An isoleucine with two phenylalanines close by on the same helix marks this site on an archaeal FAD-binding FR-type domain-containing protein. Several arginines and lysines surround this hydrophobic patch.

Target sequence: MRRLINPYFLHPVRIVKINDEAPQVKMFTFELIENEYKEEFMREYREKHKEFVEVMVPGVGEAPFSICSSFYDEKLQLCIRAVGNVTRAIHRKKVGDILWIRGPYGRGFPLEEAKKKNVLIVGGGIGLAPLRAVIRSIMSKRGEYGSVTIMYGDRTPEHLLFKKEHKEWRKYFDFLVTVDKADDKWKGCVGVVTVLFKYAKLDPKNTVAMLCGPFIMYRFVIKKLLELGFKENQIYLSLERRMRCGVGNCRHCMIGNRFVCLDGPVFSFDELLKIPRSEVPETWLP

Starting minibinder, 94 residues: DDDFDDLSDDTMEKIELFLYAEYMYFYGDSEEFEEDFEEFFDFFLRNKGDPEFRREIRELAREIKRNPNITSEELLRMLNEFAEEMREKLRRQQ

This is the structural model for those sequences.
């Protein structure tokens, strides 16, 4: 019998590891302190493929963060860029410190629907963090999926996220990386993420595309996918960057009659096309 | 030498890609940068068909390109000033 958990109650987590991933970006590994909550949280995440948590920092505030750990991991991981008061407060924490969370919430990428199909993952900058959850979950169940291509773009080689995992990812996936500006040691691609399409071997008819990054990236990537023959219902994207409160209170995340934090953050492109065009920013969609 | 040699649709696509690359380089510097640049990019997309807008945006893109050490704050200032001036000019034409 499953225990009932109040989804709005804050629960303590302990920081057990901090990785410096890039300038101003850290990955935090948490252990949920309360065993009953931990069991239900991990079950909810694994079974329902939830997408984010709310993190509360006492005396500072709270914010939503996409989960970057696998659906099958025993510890929660969040990859956080220091850009505001809450995120900078989290960055000042140390191993052993306590934070407070609620969740998991939201609708994640469609891993069940993608089984027995090919997968294209396109990440821009910090948008690779929630895609890491997908990448590592697919890796744990590798035989359930067809070919997997990962296209990842970031600012410079120094800013590349999860660098220690790239060698492992290349064993399982076609992992393509580009940077906007090279350094003296960089031998790979240079340019925005869409330059990587010329190196990919994609079968548009049997591929699910999963996108996460800045909204401007979506416009260019979706345009290219449609040109290649992807249908609108094959393309999924996260609007997580729109979220502020994560619980439908501030209305900042509204698009048409939808709340990103309640109805998403992952939407199919054909879902978004049903929203009147005047209610969708031109930058988001082709 | 400048990649933005005329006012054709192809050149506007090159400028669009240039602006996208500039955004991606500074993506994550601040929430203000992300929001304000996206708002400017929307303004660009809505007006890139106008002949005067094309002339002015080409000159802005050239100016940005000539400053490879531009900061995100300097870039936003240039974009905001351009948008304010262009809104005024486009209003007068109506």
């Amino acid at each position: 019998m499953r225990r009932l958990i109040n989804p709005y109650f804050l629960h303590p987590v302990r920081i057990v590891k901090i990785n410096d991933e890039a300038p101003q970006v850290k990955m935090f590994t948490f252990e949920l302190i309360e065993n009953e909550y931990k069991e239900e949280f991990m079950r909810e995440y694994r079974e329902k493929h939830k997408e984010f948590v709310e993190v509360m920092v006492p005396g500072v505030g709270e914010a939503p963060f996409s989960i970057c750990s696998s659906f099958y991991d025993e510890k929660l991981q969040l990859c956080i860029r220091a850009v505001g008061n809450v995120t900078r407060a989290i960055h000042r924490k140390k191993v052993g410190d306590i934070l407070w969370i609620r969740g998991p919430y939201g609708r994640g990428f469609p891993l069940e629907e993608a089984k027995k199909k090919n997968v294209l993952i396109v990440g821009g900058g910090i948008g690779l963090a929630p895609l890491r959850a997908v990448i590592r979950s697919i890796m744990s169940k590798r035989g359930e999926y067809g070919s997997v291509t990962i296209m990842y773009g970031d600012r410079t080689p120094e800013h590349l996220l999860f660098k220690k995992e790239h060698k492992e990812w290349r064993k399982y996936f076609d992992f393509l990386v580009t940077v906007d500006k090279a350094d003296d040691k960089w031998k790979g691609c240079v340019g925005v993420v869409t330059v990587l399409f010329k190196y990919a071997k994609l079968d548009p008819k049997n591929t699910v595309a999963m996108l996460c990054g800045p909204f401007i990236m979506y416009r260019f990537v979706i345009k290219k996918l449609l040109e290649l023959g992807f249908k609108e219902n094959q393309i999924y994207l996260s609007l997580e960057r729109r979220m502020r409160c994560g619980v439908g209170n501030c209305r900042h995340c509204m698009i048409g009659n939808r709340f990103v934090c309640l109805d998403g953050p992952v939407f199919s492109f054909d879902e978004l096309l049903k929203i009147p065009r005047s209610e969708v920013p031109e930058t988001w969609l082709p | 030498d400048d990649d933005f040699d005329d006012l054709s649709d192809d050149t506007m696509e090159k400028i669009e890609l240039f602006l996208y690359a500039e955004y991606m380089y500074f993506y994550g510097d601040s929430e203000e940068f992300e929001e304000d640049f996206e708002e400017f990019f929307d303004f660009f997309l809505r007006n890139k068909g106008d002949p005067e807008f094309r002339r002015e945006i080409r000159e802005l893109a050239r100016e940005i390109k000539r400053n490879p050490n531009i900061t995100s704050e300097e870039l936003l200032r240039m974009l905001n000033e351009f948008a304010e001036e262009m809104r005024e000019k486009l209003r007068r034409q109506q």

That isoleucine is I216, and the binder lays its first two helices against the patch. All structures and binding outcomes here are computed, with no affinity measurement behind them. Each mutant is built on the running best and compared with it. Replacements are always in the binder.

## Mutant 1

In Y25→F/F41→L, the binder's Y25 starts against target R155 and K181, while its F41 rests on I216, F220 and T283. Predicted affinity falls. F25 keeps a backbone hydrogen bond to R155 but no longer packs on it, and L41 reaches only I216. Either loss could be responsible.

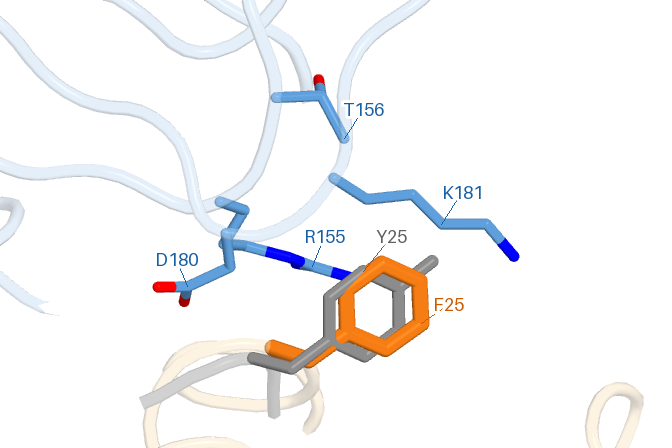
Y25→F beside R155, T156, D180 and K181, with the old side chain gray, the new one orange and target residues blue. Dashes in these pictures mark polar contacts in a single prediction; the discussion ignores those that don't recur across predictions.

## Mutant 2

E16→K/Y23→M/D29→I alters two acids, paired with target R219 and R155 respectively, and a tyrosine lying on P214 and I216. This is expected to hurt badly. No reliable pose emerges, plausibly because two salt bridges vanish and a lysine now faces an arginine.

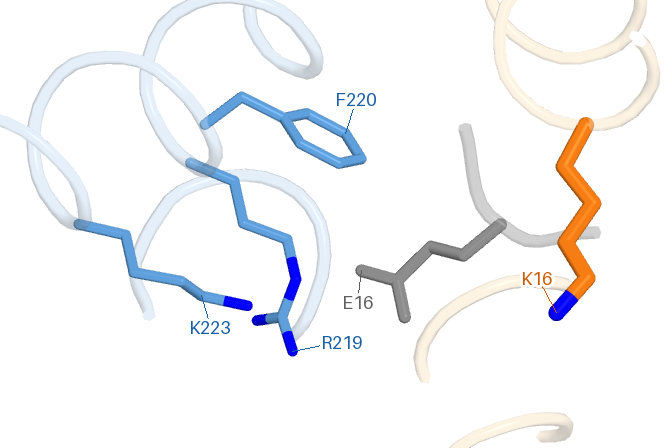
E16→K laid onto the earlier pose, near target R219, F220 and K223.

## Mutant 3

Y20→K/E31→L/K48→R involves a tyrosine covering target V192, I216, M217 and F220, a loop glutamate grazing V83, and a lysine near R219. Predicted affinity falls sharply, and the binder cannot be placed with confidence. Burying a charge at position 20 is the likeliest cause, though it is not tested alone.

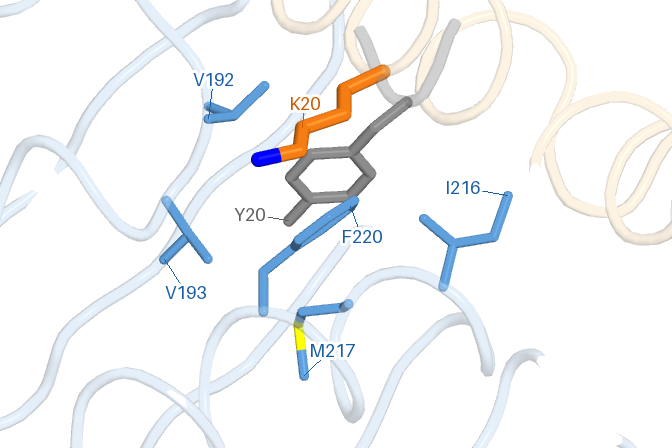
Y20→K among target V192, I216, M217 and F220.

## Mutant 4

D42→N replaces an aspartate hydrogen-bonded to the backbone of target E282. The replacement is predicted to be harmless but brings no gain. Asparagine bonds to the backbone of both E282 and T283, so the charge seems dispensable. The starting design remains the running best.

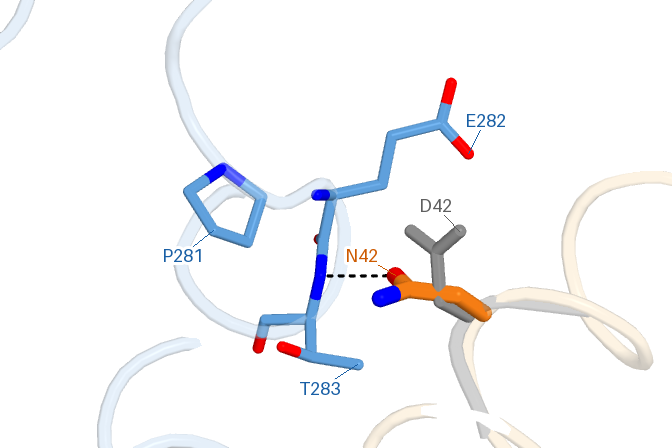
D42→N beside target P281, E282 and T283.

## Mutant 5

F41→H/R46→A changes the ring on target I216, F220 and T283, along with an arginine that has no lasting contact. The pair is predicted to be harmful. H41 misses F220, and binder F37 leaves I216. A smaller, more polar ring probably suits this patch less well.

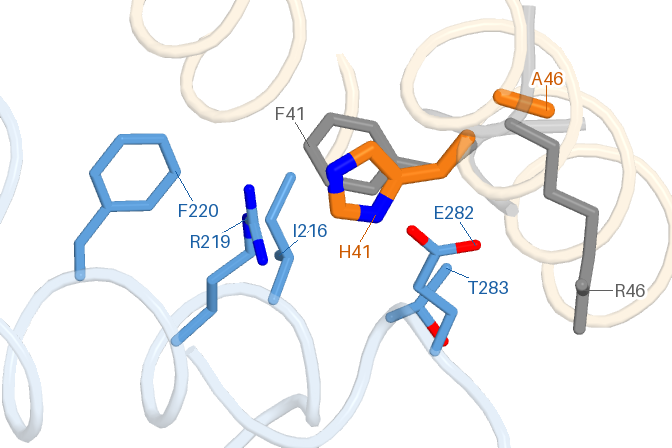
F41→H/R46→A with target I216, R219, F220, E282 and T283.

## Mutant 6

In E16→A/Y25→W, the glutamate pairs with target R219 and touches F220, while the tyrosine lies on R155 and K181. A large fall in affinity is predicted. The salt bridge goes and the binder shifts, with W25 on R155 and H159 and binder Y20 pulled off V192, M217 and F220. Uncovering that hydrophobic surface may explain the cost.

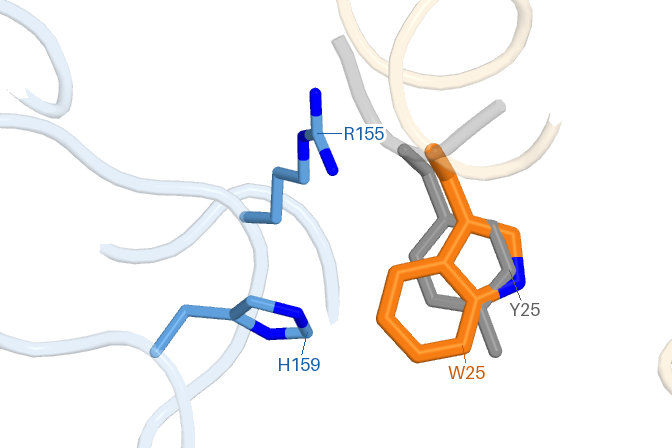
Y25→W near target R155 and H159, with the old binder laid onto the new pose.

## Mutant 7

F41→S puts a small polar side chain where phenylalanine meets target I216, F220 and T283. It is expected to hurt severely, and no dependable pose is found. As a lone replacement, it singles out F41 as an anchor, presumably because serine cannot fill the space.

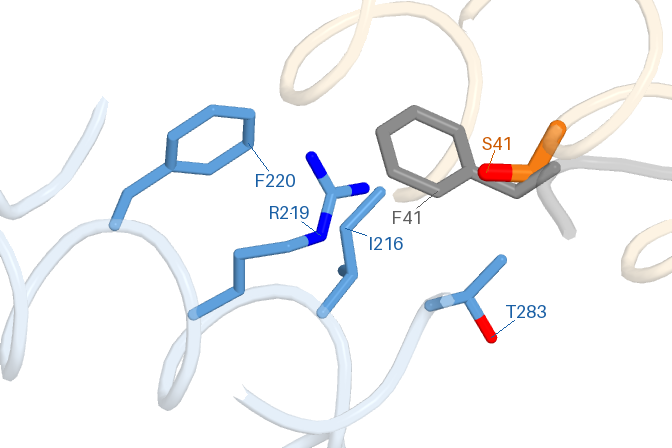
F41→S facing target I216, R219, F220 and T283.

## Mutant 8

E35→R/F41→Y reverses a charge that has no stable partner and adds a hydroxyl to the same ring. Predicted affinity drops. Y41 keeps I216 and T283 but loses F220, and the salt bridges from binder D29 to R155 and binder E34 to R241 disappear. The hydroxyl may fit poorly, or the added positive charge may be unwelcome at this basic site.

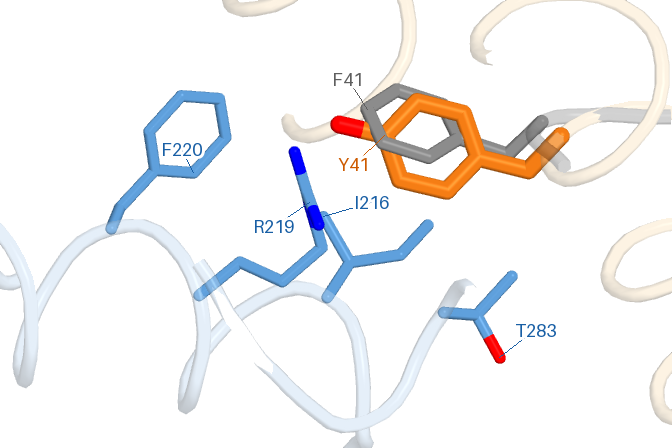
F41→Y with target I216, R219, F220 and T283.

## Mutant 9

Y20→L replaces the tyrosine spanning target V192, I216, M217 and F220. Predicted affinity rises, making this the running best. Leucine keeps all those partners except M217, and binder Y23 gains a hydrogen bond to the F215 backbone. A compact nonpolar side chain may let the helix settle better in this design.

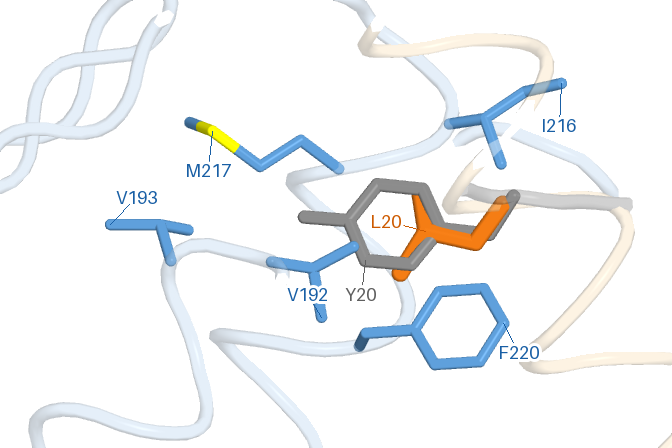
Y20→L among target V192, I216, M217 and F220.

## Mutant 10

L17→Y/D36→E changes a leucine touching target F220 and an aspartate with no regular partner. The combination is expected to help and is carried forward. Y17 reaches V192 as well as F220, although the new bond from Y23 lapses. Since E36 makes no lasting contact, broader coverage by Y17 is the likelier explanation, but the two are not separated.

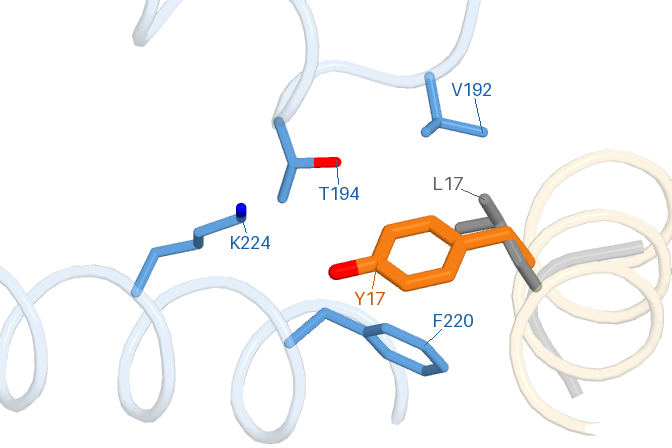
L17→Y near target V192, T194, F220 and K224.

## Mutant 11

L20→G/Y23→K/Y27→F affects three packing residues: L20 on target V192, I216 and F220; Y23 on P214 and I216; and Y27 on I126, G213, P214 and R241, to which it also hydrogen-bonds. The set is predicted to be very harmful. The pose moves, G20 only brushes I216, and neither K23 nor F27 holds a contact. Too much of the first helix's packing seems to go at once.

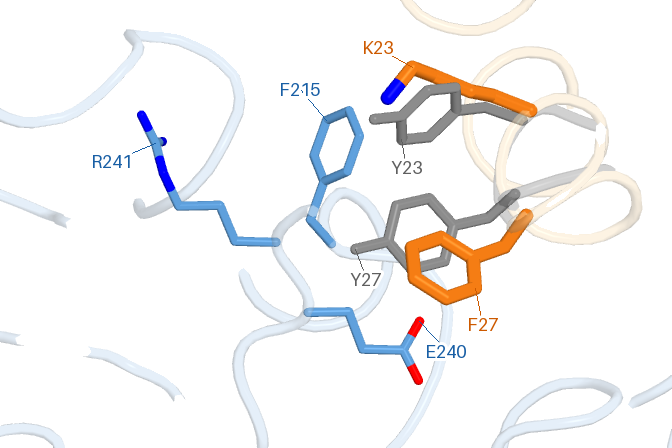
Y27→F/Y23→K near target F215, E240 and R241, with the old binder laid onto the new pose.

## Mutant 12

F37→W/E38→W enlarges a phenylalanine on target I216 and a glutamate hydrogen-bonded to T283 and W284. Predicted affinity falls steeply, leaving no trustworthy pose. Two adjacent tryptophans may crowd the interface, and the glutamate's bonds are sacrificed too.

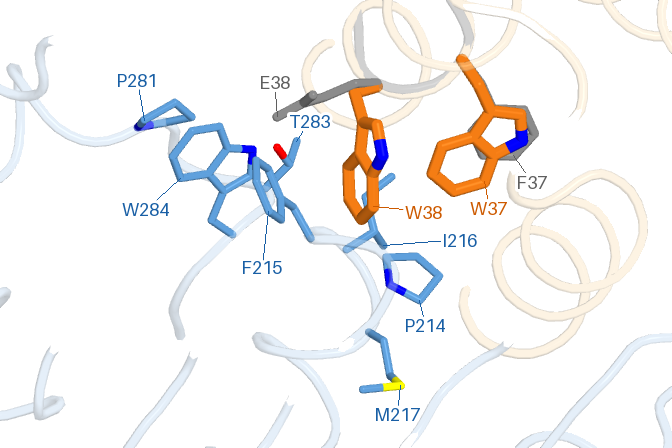
F37→W/E38→W laid onto the earlier pose, near target F215, I216, T283 and W284.

## Mutant 13

F37→L changes only that phenylalanine on target I216. The predicted loss of affinity is large. Leucine makes no sustained contact, while binder E16 loses its bridge to R219 and binder Y23 leaves P214. The ring probably both reaches I216 and supports the neighbouring helix.

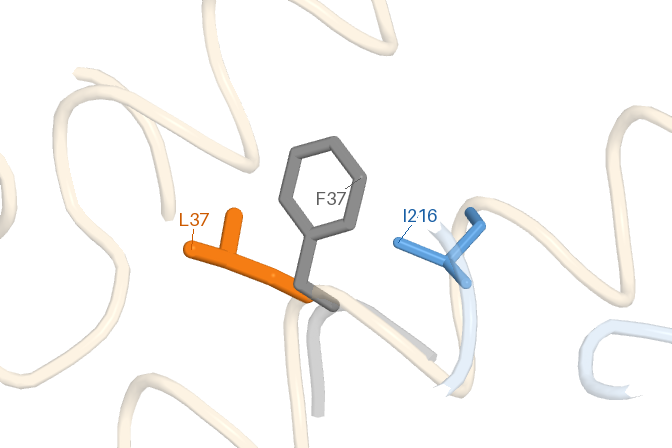
F37→L opposite target I216.

## Mutant 14

In L20→Y/A21→V/Y25→W, the leucine covers target V192, I216 and F220, the alanine skims D180 and V192, and the tyrosine lies on R155, D180 and K181. Predicted affinity holds about level, so the running best stays. Y20 adds M217, V21 packs on V192 and W25 adds T156, but binder Y27 loses R241. Gains and losses may cancel. Tolerance of W25 here casts suspicion on E16→A in mutant 6, although the backgrounds differ.

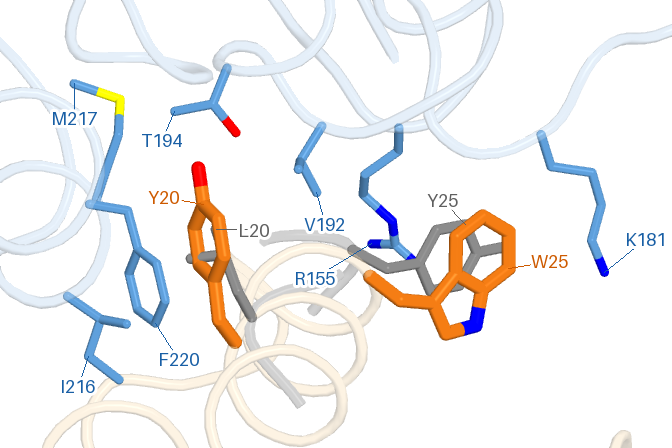
L20→Y/Y25→W with target R155, K181, V192, I216, M217 and F220.

## Mutant 15

E13→D/F41→L shortens a glutamate just reaching target K223 and the anchor on I216, F220 and T283. This is expected to hurt greatly. D13 has no stable contact, L41 keeps only I216, and binder F37 comes off I216. The same changes around position 41 appear in mutant 1, which points to the leucine.

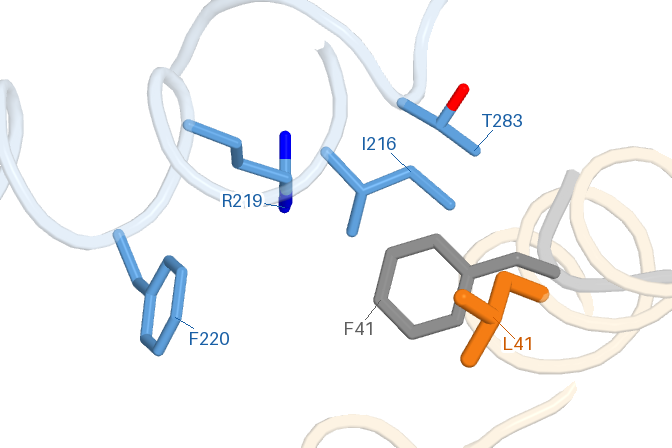
F41→L facing target I216, R219, F220 and T283.

## Mutant 16

G28→D/E32→D/D42→T changes a glycine at the edge of target R81, V83 and R241, a glutamate without a steady partner, and an aspartate that now only grazes E282 and T283. The trio is predicted to be helpful and becomes the running best. D28 forms salt bridges with R81 and R241, while the other two replacements add no contacts. Binder E13 pairs with K223 and binder Y23 and Y27 bond to the target backbone, though E16 loses its bridge to R219 and Y27 its bond to R241. An acid between two arginines is the probable, but unisolated, source of the gain.

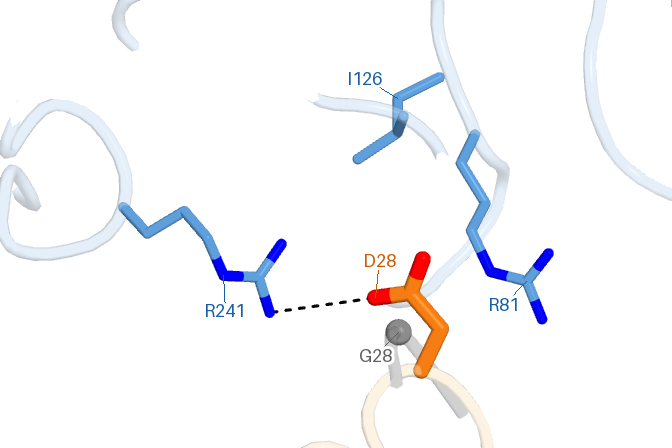
G28→D beside target R81, I126 and R241.

## Mutant 17

E38→D/F41→Q/L45→V alters three residues of the second helix: E38 touches target I216 and bonds to W284, F41 covers I216, F220 and T283, and L45 meets R219, E282 and T283. Predicted affinity plunges, and no convincing pose remains. Losing F41 could suffice, and the two shorter side chains may add to the damage.

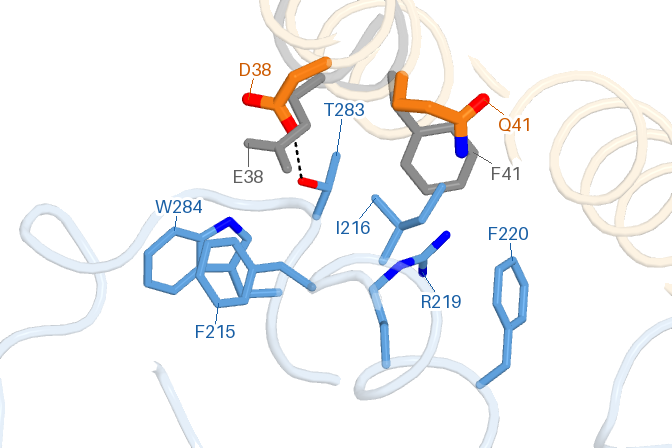
E38→D/F41→Q near target F215, I216, R219, F220, T283 and W284.

## What the target wants

The best design overall is mutant 16, which carries L17→Y/Y20→L/G28→D/E32→D/D36→E/D42→T. It is predicted to bind far better than the start, with a confidently modelled interface.

Final sequence: DDDFDDLSDDTMEKIEYFLLAEYMYFYDDSEDFEEEFEEFFTFFLRNKGDPEFRREIRELAREIKRNPNITSEELLRMLNEFAEEMREKLRRQQ

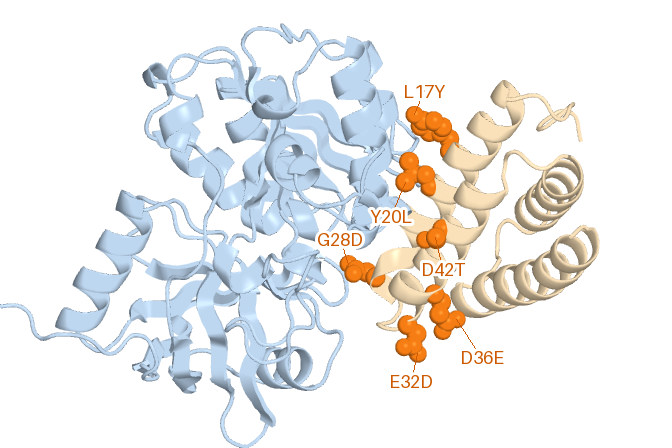
The final complex, with the target pale blue, the binder pale orange and side chains that differ from the start as orange spheres.

The predictions favor a hydrophobic centre over target V192, P214, I216 and F220. Binder positions 37 and 41 do best as phenylalanine: every mutant that changes either fares worse. Position 20 suits leucine, with tyrosine workable. Tyrosines at 17, 23 and 27 extend the packing, and the last two add hydrogen bonds to the target backbone. Position 25 takes tyrosine, or in one combination tryptophan, against R155 and K181.

Around that centre, the predictions favor acids facing the target's basic residues: D28 with R81 and R241, D29 with R155, E34 with R241 and E13 with K223. Position 42 accepts several small polar residues. They disfavor shrinking either phenylalanine or making F41 more polar and, judging from combined replacements only, lysine at 16, 20 or 23, glycine at 20, and paired tryptophans at 37 and 38.